Designing a minibinder against an Fe-S metabolism associated domain-containing protein

The surface our binder covers on this Fe-S metabolism associated domain-containing protein is a patch of helices and neighbouring loops, with charged side chains scattered among hydrophobic ones. The binder, 65 residues long, lays two helices across it.

Target sequence: MNPVLPEQAQEALDAFGHTASWEQRARLLLQWGERLAPLAEHERQEEHRVHGCESLVWLLGEQRDGHWRFRADSDARLIRGLLAVLLARVDGIETRELARLDLNDWFTCLGLSRQLSPSRSNGLNAVLQRMRELAGQTAG

Starting binder: GLEEEMQRFLREFFEDYDEREAAIARLRAEGDEAAEREAERLRREMLEAEDRLEEMLDWYERQSQ

In silico complex, binder last:
């Protein structure tokens, strides 16, 4: 049993665990991306850009009592879906847990690891590294 | 059947998508303005392909309803 997952992460496991085909998985990923709240125009600025992604990606984070909440956006709908499932995993995450997070393990649990190109995998790792940088800024 | 056709469509879509992503990465590694303009063109084509993906998924859902 995995009792430490955020509520949204458990929702993702349940939803993707019921997919049996490529079209079901593709549709679900797009649906999750539609649930991602778009950033305001002033938040889609260069200072929030995540570099290393082939699509445009922005990331913001805030901390309350040692727990992080992130918001993200992208112009590509497939990337919005991937961001949504990543954000679900890290919602409320502690800084030291974020530093230890295994991205490949999470996407394998969702059945998405074999669908990631090298570029998409590198892009998601760039997002995770940016999250870790933001978390490290509050420590220093 | 219909399911086989959808699976073939998705395979082709993601193969094309992956090829464009790889091309963008190579172009940006070159670093000149012409390469960046071509990379941006490919990025926009990928966004347009997502429109077609969504249309196909919507159509398939209606057939399965």
């Amino acid at each position: 049993m995995n009792p430490v997952l955020p509520e949204q992460a458990q929702e993702a496991l349940d939803a993707f665990g019921h997919t049996a085909s490529w079209e079901q998985r593709a549709r679900l990923l797009l649906q999750w991306g539609e649930r991602l709240a778009p950033l305001a125009e002033h938040e889609r600025q260069e200072e929030h850009r995540v570099h290393g992604c082939e699509s445009l990606v922005w990331l913001l984070g805030e901390q309350r009592d040692g727990h992080w909440r992130f918001r993200a956006d992208s112009d590509a709908r497939l990337i919005r879906g991937l961001l949504a499932v990543l954000l679900a995993r890290v919602d409320g995450i502690e800084t030291r847990e974020l530093a230890r997070l295994d991205l490949n393990d999470w996407f394998t649990c969702l059945g998405l690891s074999r669908q990631l190109s090298p570029s998409r995998s590198n892009g998601l790792n760039a997002v995770l590294q940016r999250m870790r940088e933001l978390a490290g800024q509050t420590a220093g | 059947g219909l399911e086989e056709e959808m699976q073939r469509f998705l395979r082709e879509f993601f193969e094309d998508y992956d090829e464009r992503e790889a091309a963008i990465a190579r172009l940006r590694a070159e670093g000149d303005e012409a390469a960046e303009r071509e990379a941006e063109r490919l990025r926009r084509e990928m966004l347009e392909a997502e429109d077609r993906l969504e249309e196909m998924l919507d159509w398939y859902e209606r057939q399965s309803q």

Every structure and effect on binding here is computed, not measured. Each round edits the baseline, the best binder so far, and is judged against it.

We begin with Phe13Ser/Glu50Tyr. Does it improve the predicted fit to the target?

Result: No, predicted binding worsens sharply, and no reliable pose emerges. In the baseline, Phe13 rests on the target's Leu78, while Glu50 hydrogen-bonds to the target backbone at Arg77 and Leu78. Serine offers little hydrophobic surface and tyrosine has no carboxylate, so either edit could be responsible.

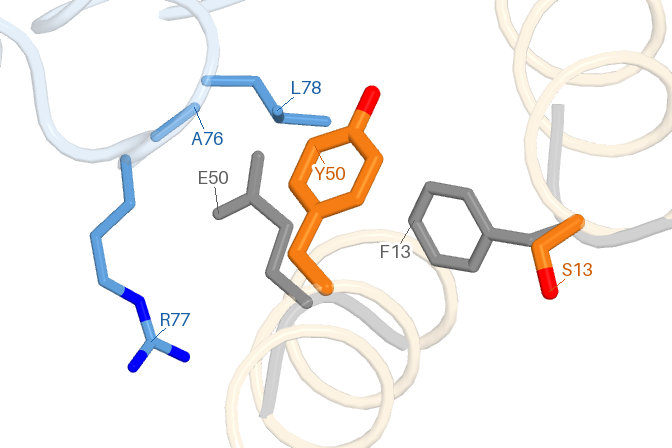
Glu50Tyr/Phe13Ser, laid onto the baseline pose by target Ala76, Arg77 and Leu78, with old side chains gray, new ones orange and target residues blue. The close-ups each come from a single predicted structure, whose polar contacts are dashed; some don't hold up in repeat predictions, and the text doesn't count them.

Which word suits the predicted binding of Glu3Arg: stronger or weaker?

Result: Stronger. Glu3, on the first helix, has no lasting contact with the target. Arginine forms a salt bridge with the target's Glu23, which also gains a hydrogen bond from the binder's Tyr60. A long, positive side chain seems to suit this acidic spot, and Arg3 joins the baseline.

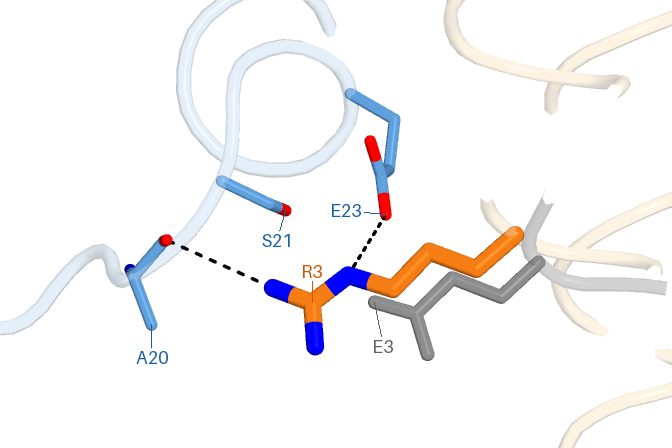
Glu3Arg with target Ala20, Ser21 and Glu23.

Is Phe14Leu/Asp51Glu expected to bind worse than the baseline?

Result: Yes, much worse. Phe14 spans the target's Trp22 and Leu78, but the smaller leucine reaches only Trp22. Asp51 pairs with the target's Arg77, which the longer glutamate only grazes. The binder's Glu21 also loses its salt bridge to target Arg120. Both edits preserve chemical class, so shape and reach probably matter.

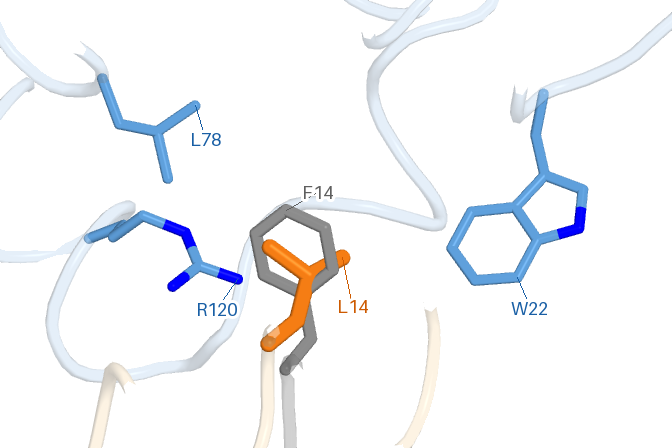
Phe14Leu with target Trp22, Leu78 and Arg120.

After Leu47Arg/Leu57Phe, do we have a poorer binder?

Result: Yes, it is predicted to bind far worse. Leu47, on the second helix, lies against the target's Asp75 and Ala76. Arginine gives that up and merely brushes the target's Arg77, another positive residue. Phe57 keeps target Arg27 and trades Glu23 for Ala26, while the binder's Glu21 again loses target Arg120. We cannot divide the blame between the edits.

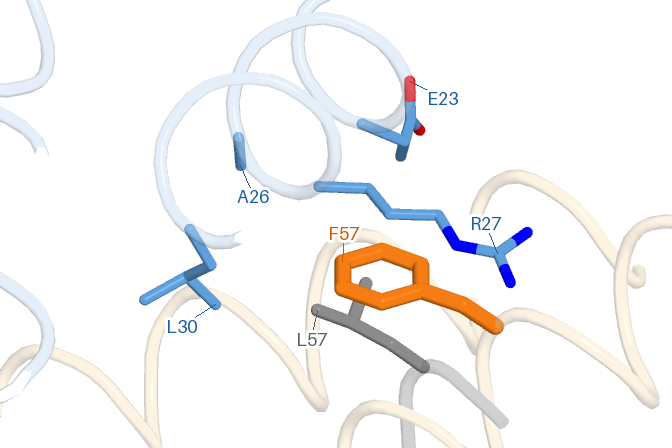
Leu57Phe with target Glu23, Ala26, Arg27 and Leu30.

Is Ala25Val/Leu47Asn an improvement on the baseline?

Result: No, the prediction is a step backward. Valine touches the target's Glu54, as alanine does. Asn47 replaces leucine's packing with a hydrogen bond to the backbone of target Asp75, and the binder's Arg43 lets go of target Leu56 and Asp75. A polar contact may be poor compensation for hydrophobic packing here, although the valine could also contribute.

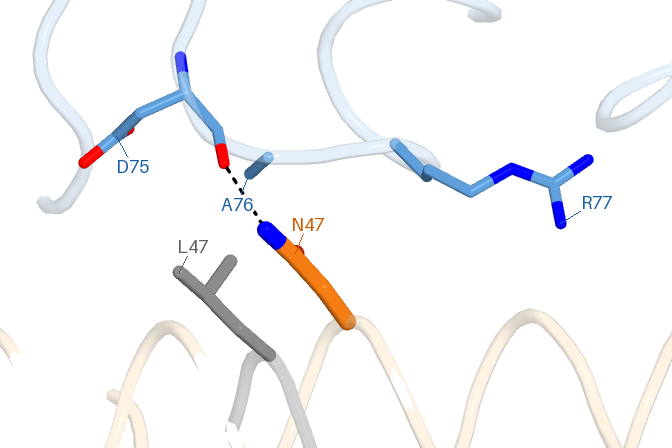
Leu47Asn with target Asp75, Ala76 and Arg77.

Does Tyr17Gln/Glu50Ala make the two surfaces more complementary?

Result: No, computed binding is far weaker, and the binder cannot be placed with confidence. Glutamine removes the ring that Tyr17 sets against the target's Leu78. Alanine cannot supply Glu50's backbone hydrogen bonds or its salt bridge to target Arg77. As in the first round, two supports in one region go together.

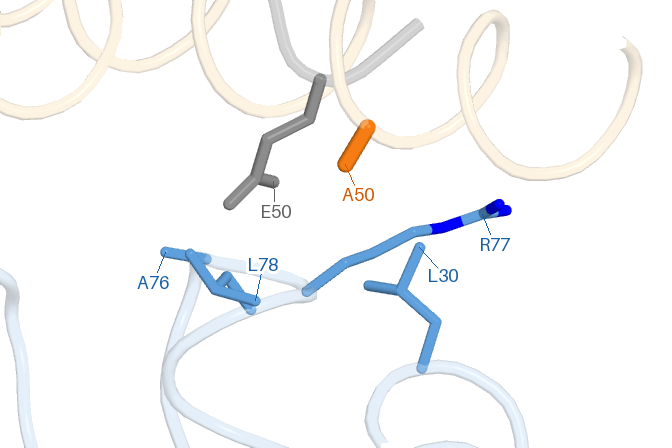
Glu50Ala with target Leu30, Ala76, Arg77 and Leu78.

Stronger or weaker: what would you expect of Met46Ile/Leu57Tyr?

Result: Stronger, by prediction. Binder position 46 makes no persistent contact before or after. Leu57 touches the target's Glu23 and Arg27, and tyrosine keeps only Arg27. The binder's Gln7 and Phe14 gain packing on target Glu23 and Ala26 respectively, but its Glu50 and Leu53 lose contacts. This mixed exchange does not clearly explain the gain. Both edits enter the baseline.

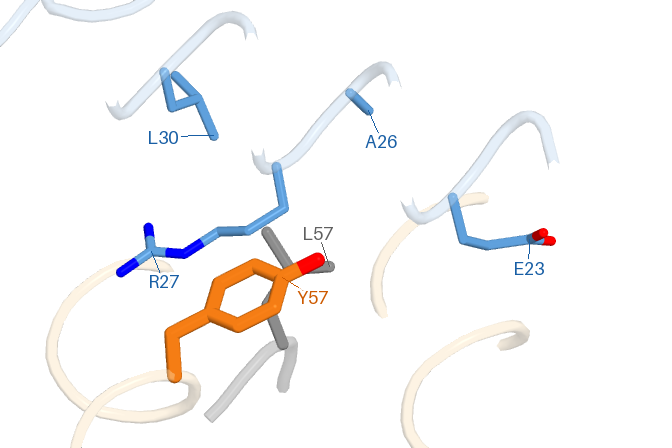
Leu57Tyr with target Glu23, Ala26, Arg27 and Leu30.

Does Gln7Asn/Asp16Gly fall short of the baseline?

Result: No, their predicted binding is comparable. The shorter amide at position 7 still rests on the target's Glu23, and neither aspartate nor glycine at 16 engages the target. Glycine usually destabilizes a helix, but no net cost shows. We keep the baseline.

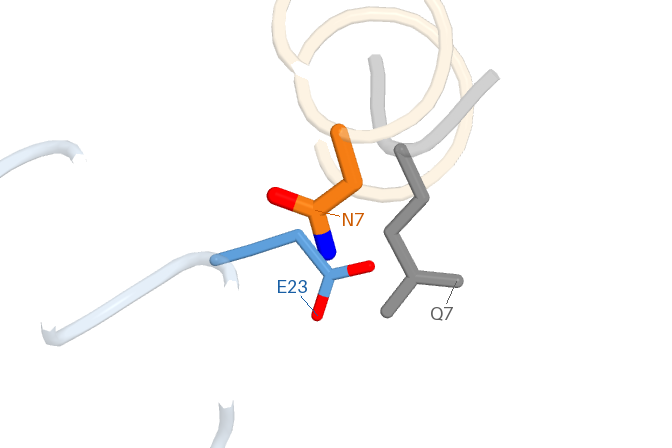
Gln7Asn with target Glu23.

Is the binder any worse after Glu21Tyr?

Result: Yes, it is modelled to bind worse. Glu21 hydrogen-bonds to the target's Ser117, packs against Ser119 and forms a salt bridge with Arg120. Tyrosine lies on target Ser55 and Ala76 instead, and the binder shifts, its Ile24 and Arg28 leaving the target's Glu54 despite new polar contacts elsewhere. This lone edit suggests that the acid helps hold the first helix in position.

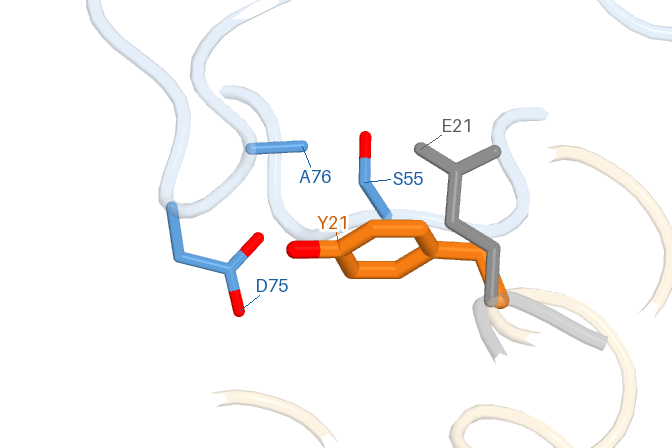
Glu21Tyr with target Ser55, Asp75 and Ala76, the old binder laid onto the new pose.

Would Leu47Tyr/Glu54Tyr be a step forward?

Result: No, it is a large predicted step back. Tyr47 swaps leucine's packing on target Asp75 and Ala76 for a hydrogen bond to the Asp75 backbone and contacts with Arg77. The binder's Glu54 pairs with target Arg27 and touches Arg77, but sits near the like-charged Glu34; tyrosine turns to target Leu30. The binder moves, and its Phe14 comes off target Leu78. The two rings may be too bulky for the original arrangement.

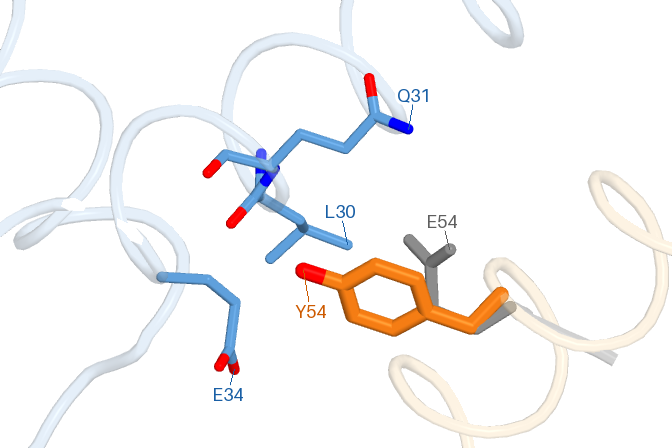
Glu54Tyr with target Leu30, Gln31 and Glu34, the old binder laid onto the new pose.

Does Arg43Glu give a better match to the target?

Result: No, predicted binding drops steeply, leaving no trustworthy pose. Arg43 lies along the target's Leu56 and forms a salt bridge with its Asp75. Reversing the charge would put an acid near both Asp75 and the target's Glu54, so repulsion is a likely cause.

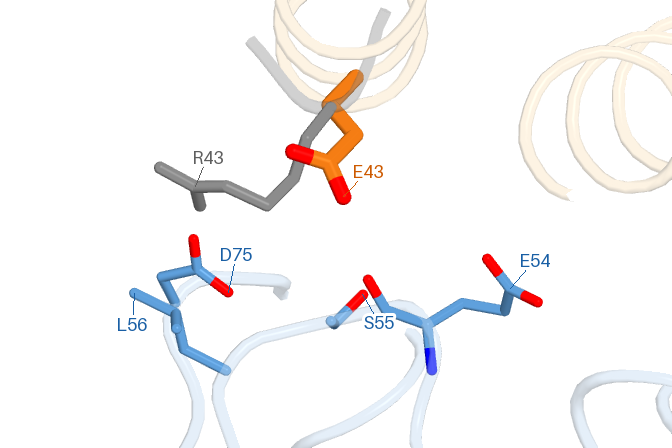
Arg43Glu with target Glu54, Ser55, Leu56 and Asp75.

Pick a word for Ala22Asn/Arg28Phe: is predicted binding stronger or weaker?

Result: Neither; it is about equal. Asn22 hydrogen-bonds to the target's Ser119, which alanine scarcely reaches. Phe28 packs on the target's Glu54, whose backbone Arg28 had hydrogen-bonded. The binder's Arg43 takes over that backbone contact and gives up target Asp75, so that particular salt bridge appears replaceable. The baseline stands.

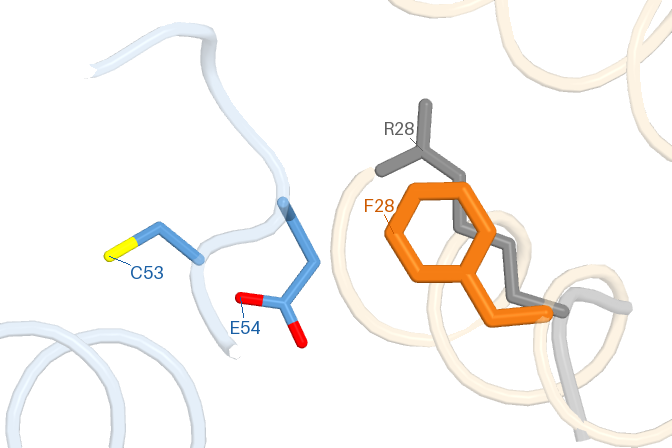
Arg28Phe with target Cys53 and Glu54.

Is Arg41Glu/Glu54Val worse at binding than the baseline?

Result: No, it is predicted to be better. Binder position 41 has no regular target contact either way. Val54 stays against the target's Arg77, shedding both the salt bridge to Arg27 and the repulsion from Glu34. The binder's Leu53 and Tyr57 now pack on target Leu30, and Tyr57 hydrogen-bonds to the backbone of target Glu23. Tyrosine at 54 also removed the charge, so valine's compactness may matter too, though neither was tested alone. Both edits are carried forward.

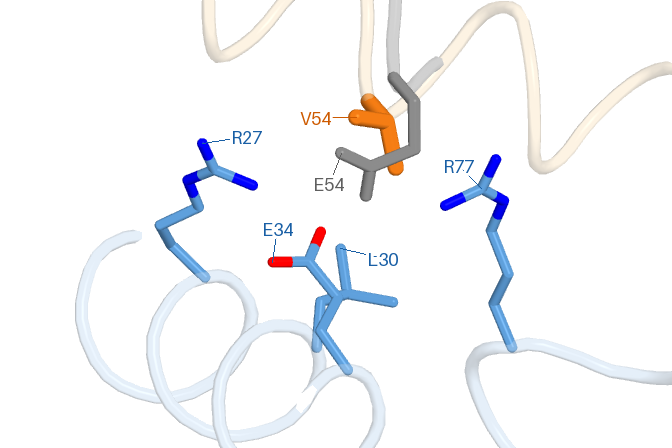
Glu54Val with target Arg27, Leu30, Glu34 and Arg77.

Do we have a worse binder after Glu50Arg?

Result: Yes, far worse in the prediction, with no dependable pose. Glu50's carboxylate can accept hydrogen bonds from the backbone NH groups of the target's Arg77 and Leu78. Arginine is a donor, and brings positive charge toward Arg77. Losing those bonds would fit all three replacements tried here, and this time no second edit clouds the comparison.

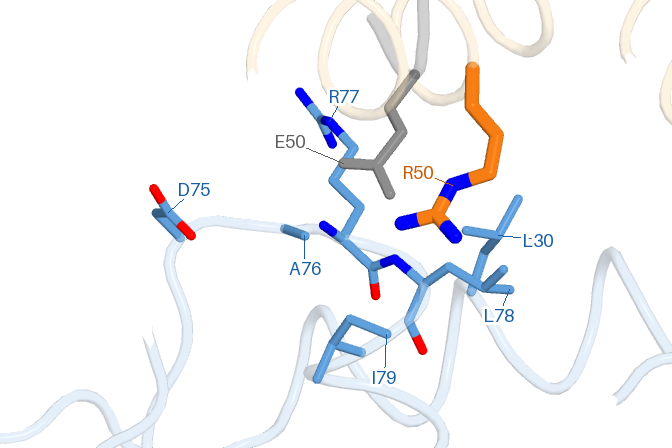
Glu50Arg, laid onto the baseline pose by target Leu30, Asp75, Ala76, Arg77, Leu78 and Ile79.

Is Glu61Arg an advance on the baseline?

Result: No, computed binding takes a large step backward. Glu61, near the end of the second helix, forms a salt bridge with the target's Arg27. Arginine puts a like charge there, and the binder's Asp58 loses its own bridge to Arg27. One reversal thus appears to undo two attractions.

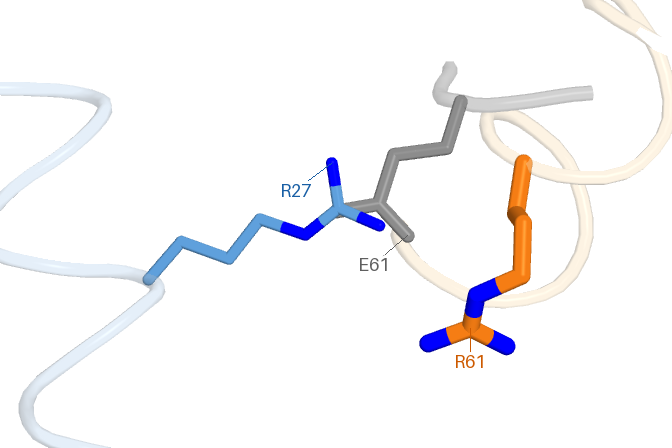
Glu61Arg with target Arg27.

Does Phe14Met/Asp58Glu improve complementarity with the target?

Result: No, predicted binding worsens greatly. Methionine keeps the target's Trp22 and Leu78 but misses Ala26, and Glu58 fails to hold Asp58's bridge to target Arg27. The binder's Leu53 and Tyr57 also leave target Leu30. New salt bridges, from binder Arg11 and Arg28 to target Glu23 and Glu54 respectively, apparently cannot compensate. Either edit may be at fault.

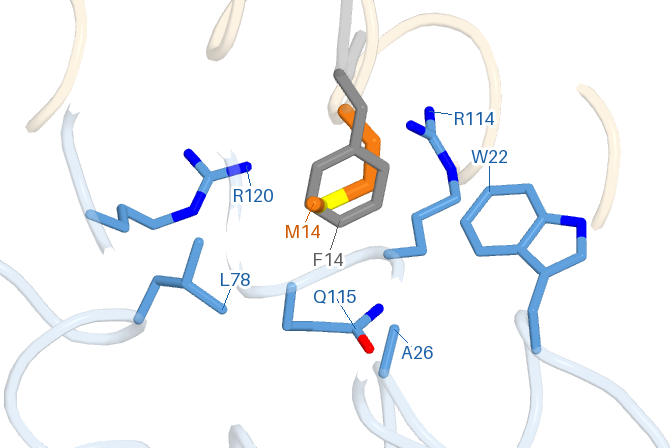
Phe14Met with target Trp22, Ala26, Leu78, Arg114, Gln115 and Arg120.

The best design therefore carries Glu3Arg/Arg41Glu/Met46Ile/Glu54Val/Leu57Tyr. It is predicted to bind far better than the start, with a confidently modelled interface.

Final binder: GLREEMQRFLREFFEDYDEREAAIARLRAEGDEAAEREAEELRREILEAEDRLVEMYDWYERQSQ

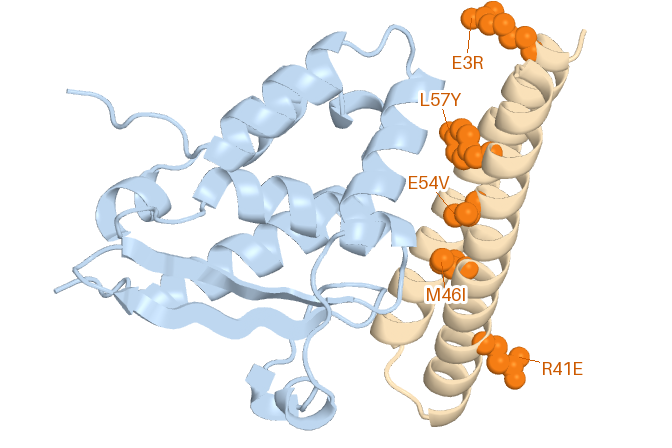
The whole final complex, target pale blue and binder pale orange, with side chains that differ from the start as orange spheres.

What, then, does this target want? The predictions favor acids at binder position 50, against the target backbone at Arg77 and Leu78; at 21, by target Ser117 and Arg120; and at 61, facing target Arg27. They favor arginine at 43, near target Asp75. Arginine at 3 also helps, although its salt bridge does not persist in the final model.

The evidence for packing comes from paired edits and is less certain. It favors Phe14 across target Trp22, Ala26 and Leu78, Tyr17 on target Leu78, and Leu47 on target Asp75 and Ala76. It also favors a compact Val54, with Leu53 and Tyr57 covering target Leu30, and short aspartates at 51 and 58 for target Arg77 and Arg27.

Binder positions 7, 16, 22 and 28 tolerate the changes tried. The predictions argue against reversing the charge at 43, 50 or 61, putting tyrosine at 21, and trading established packing for a new polar contact.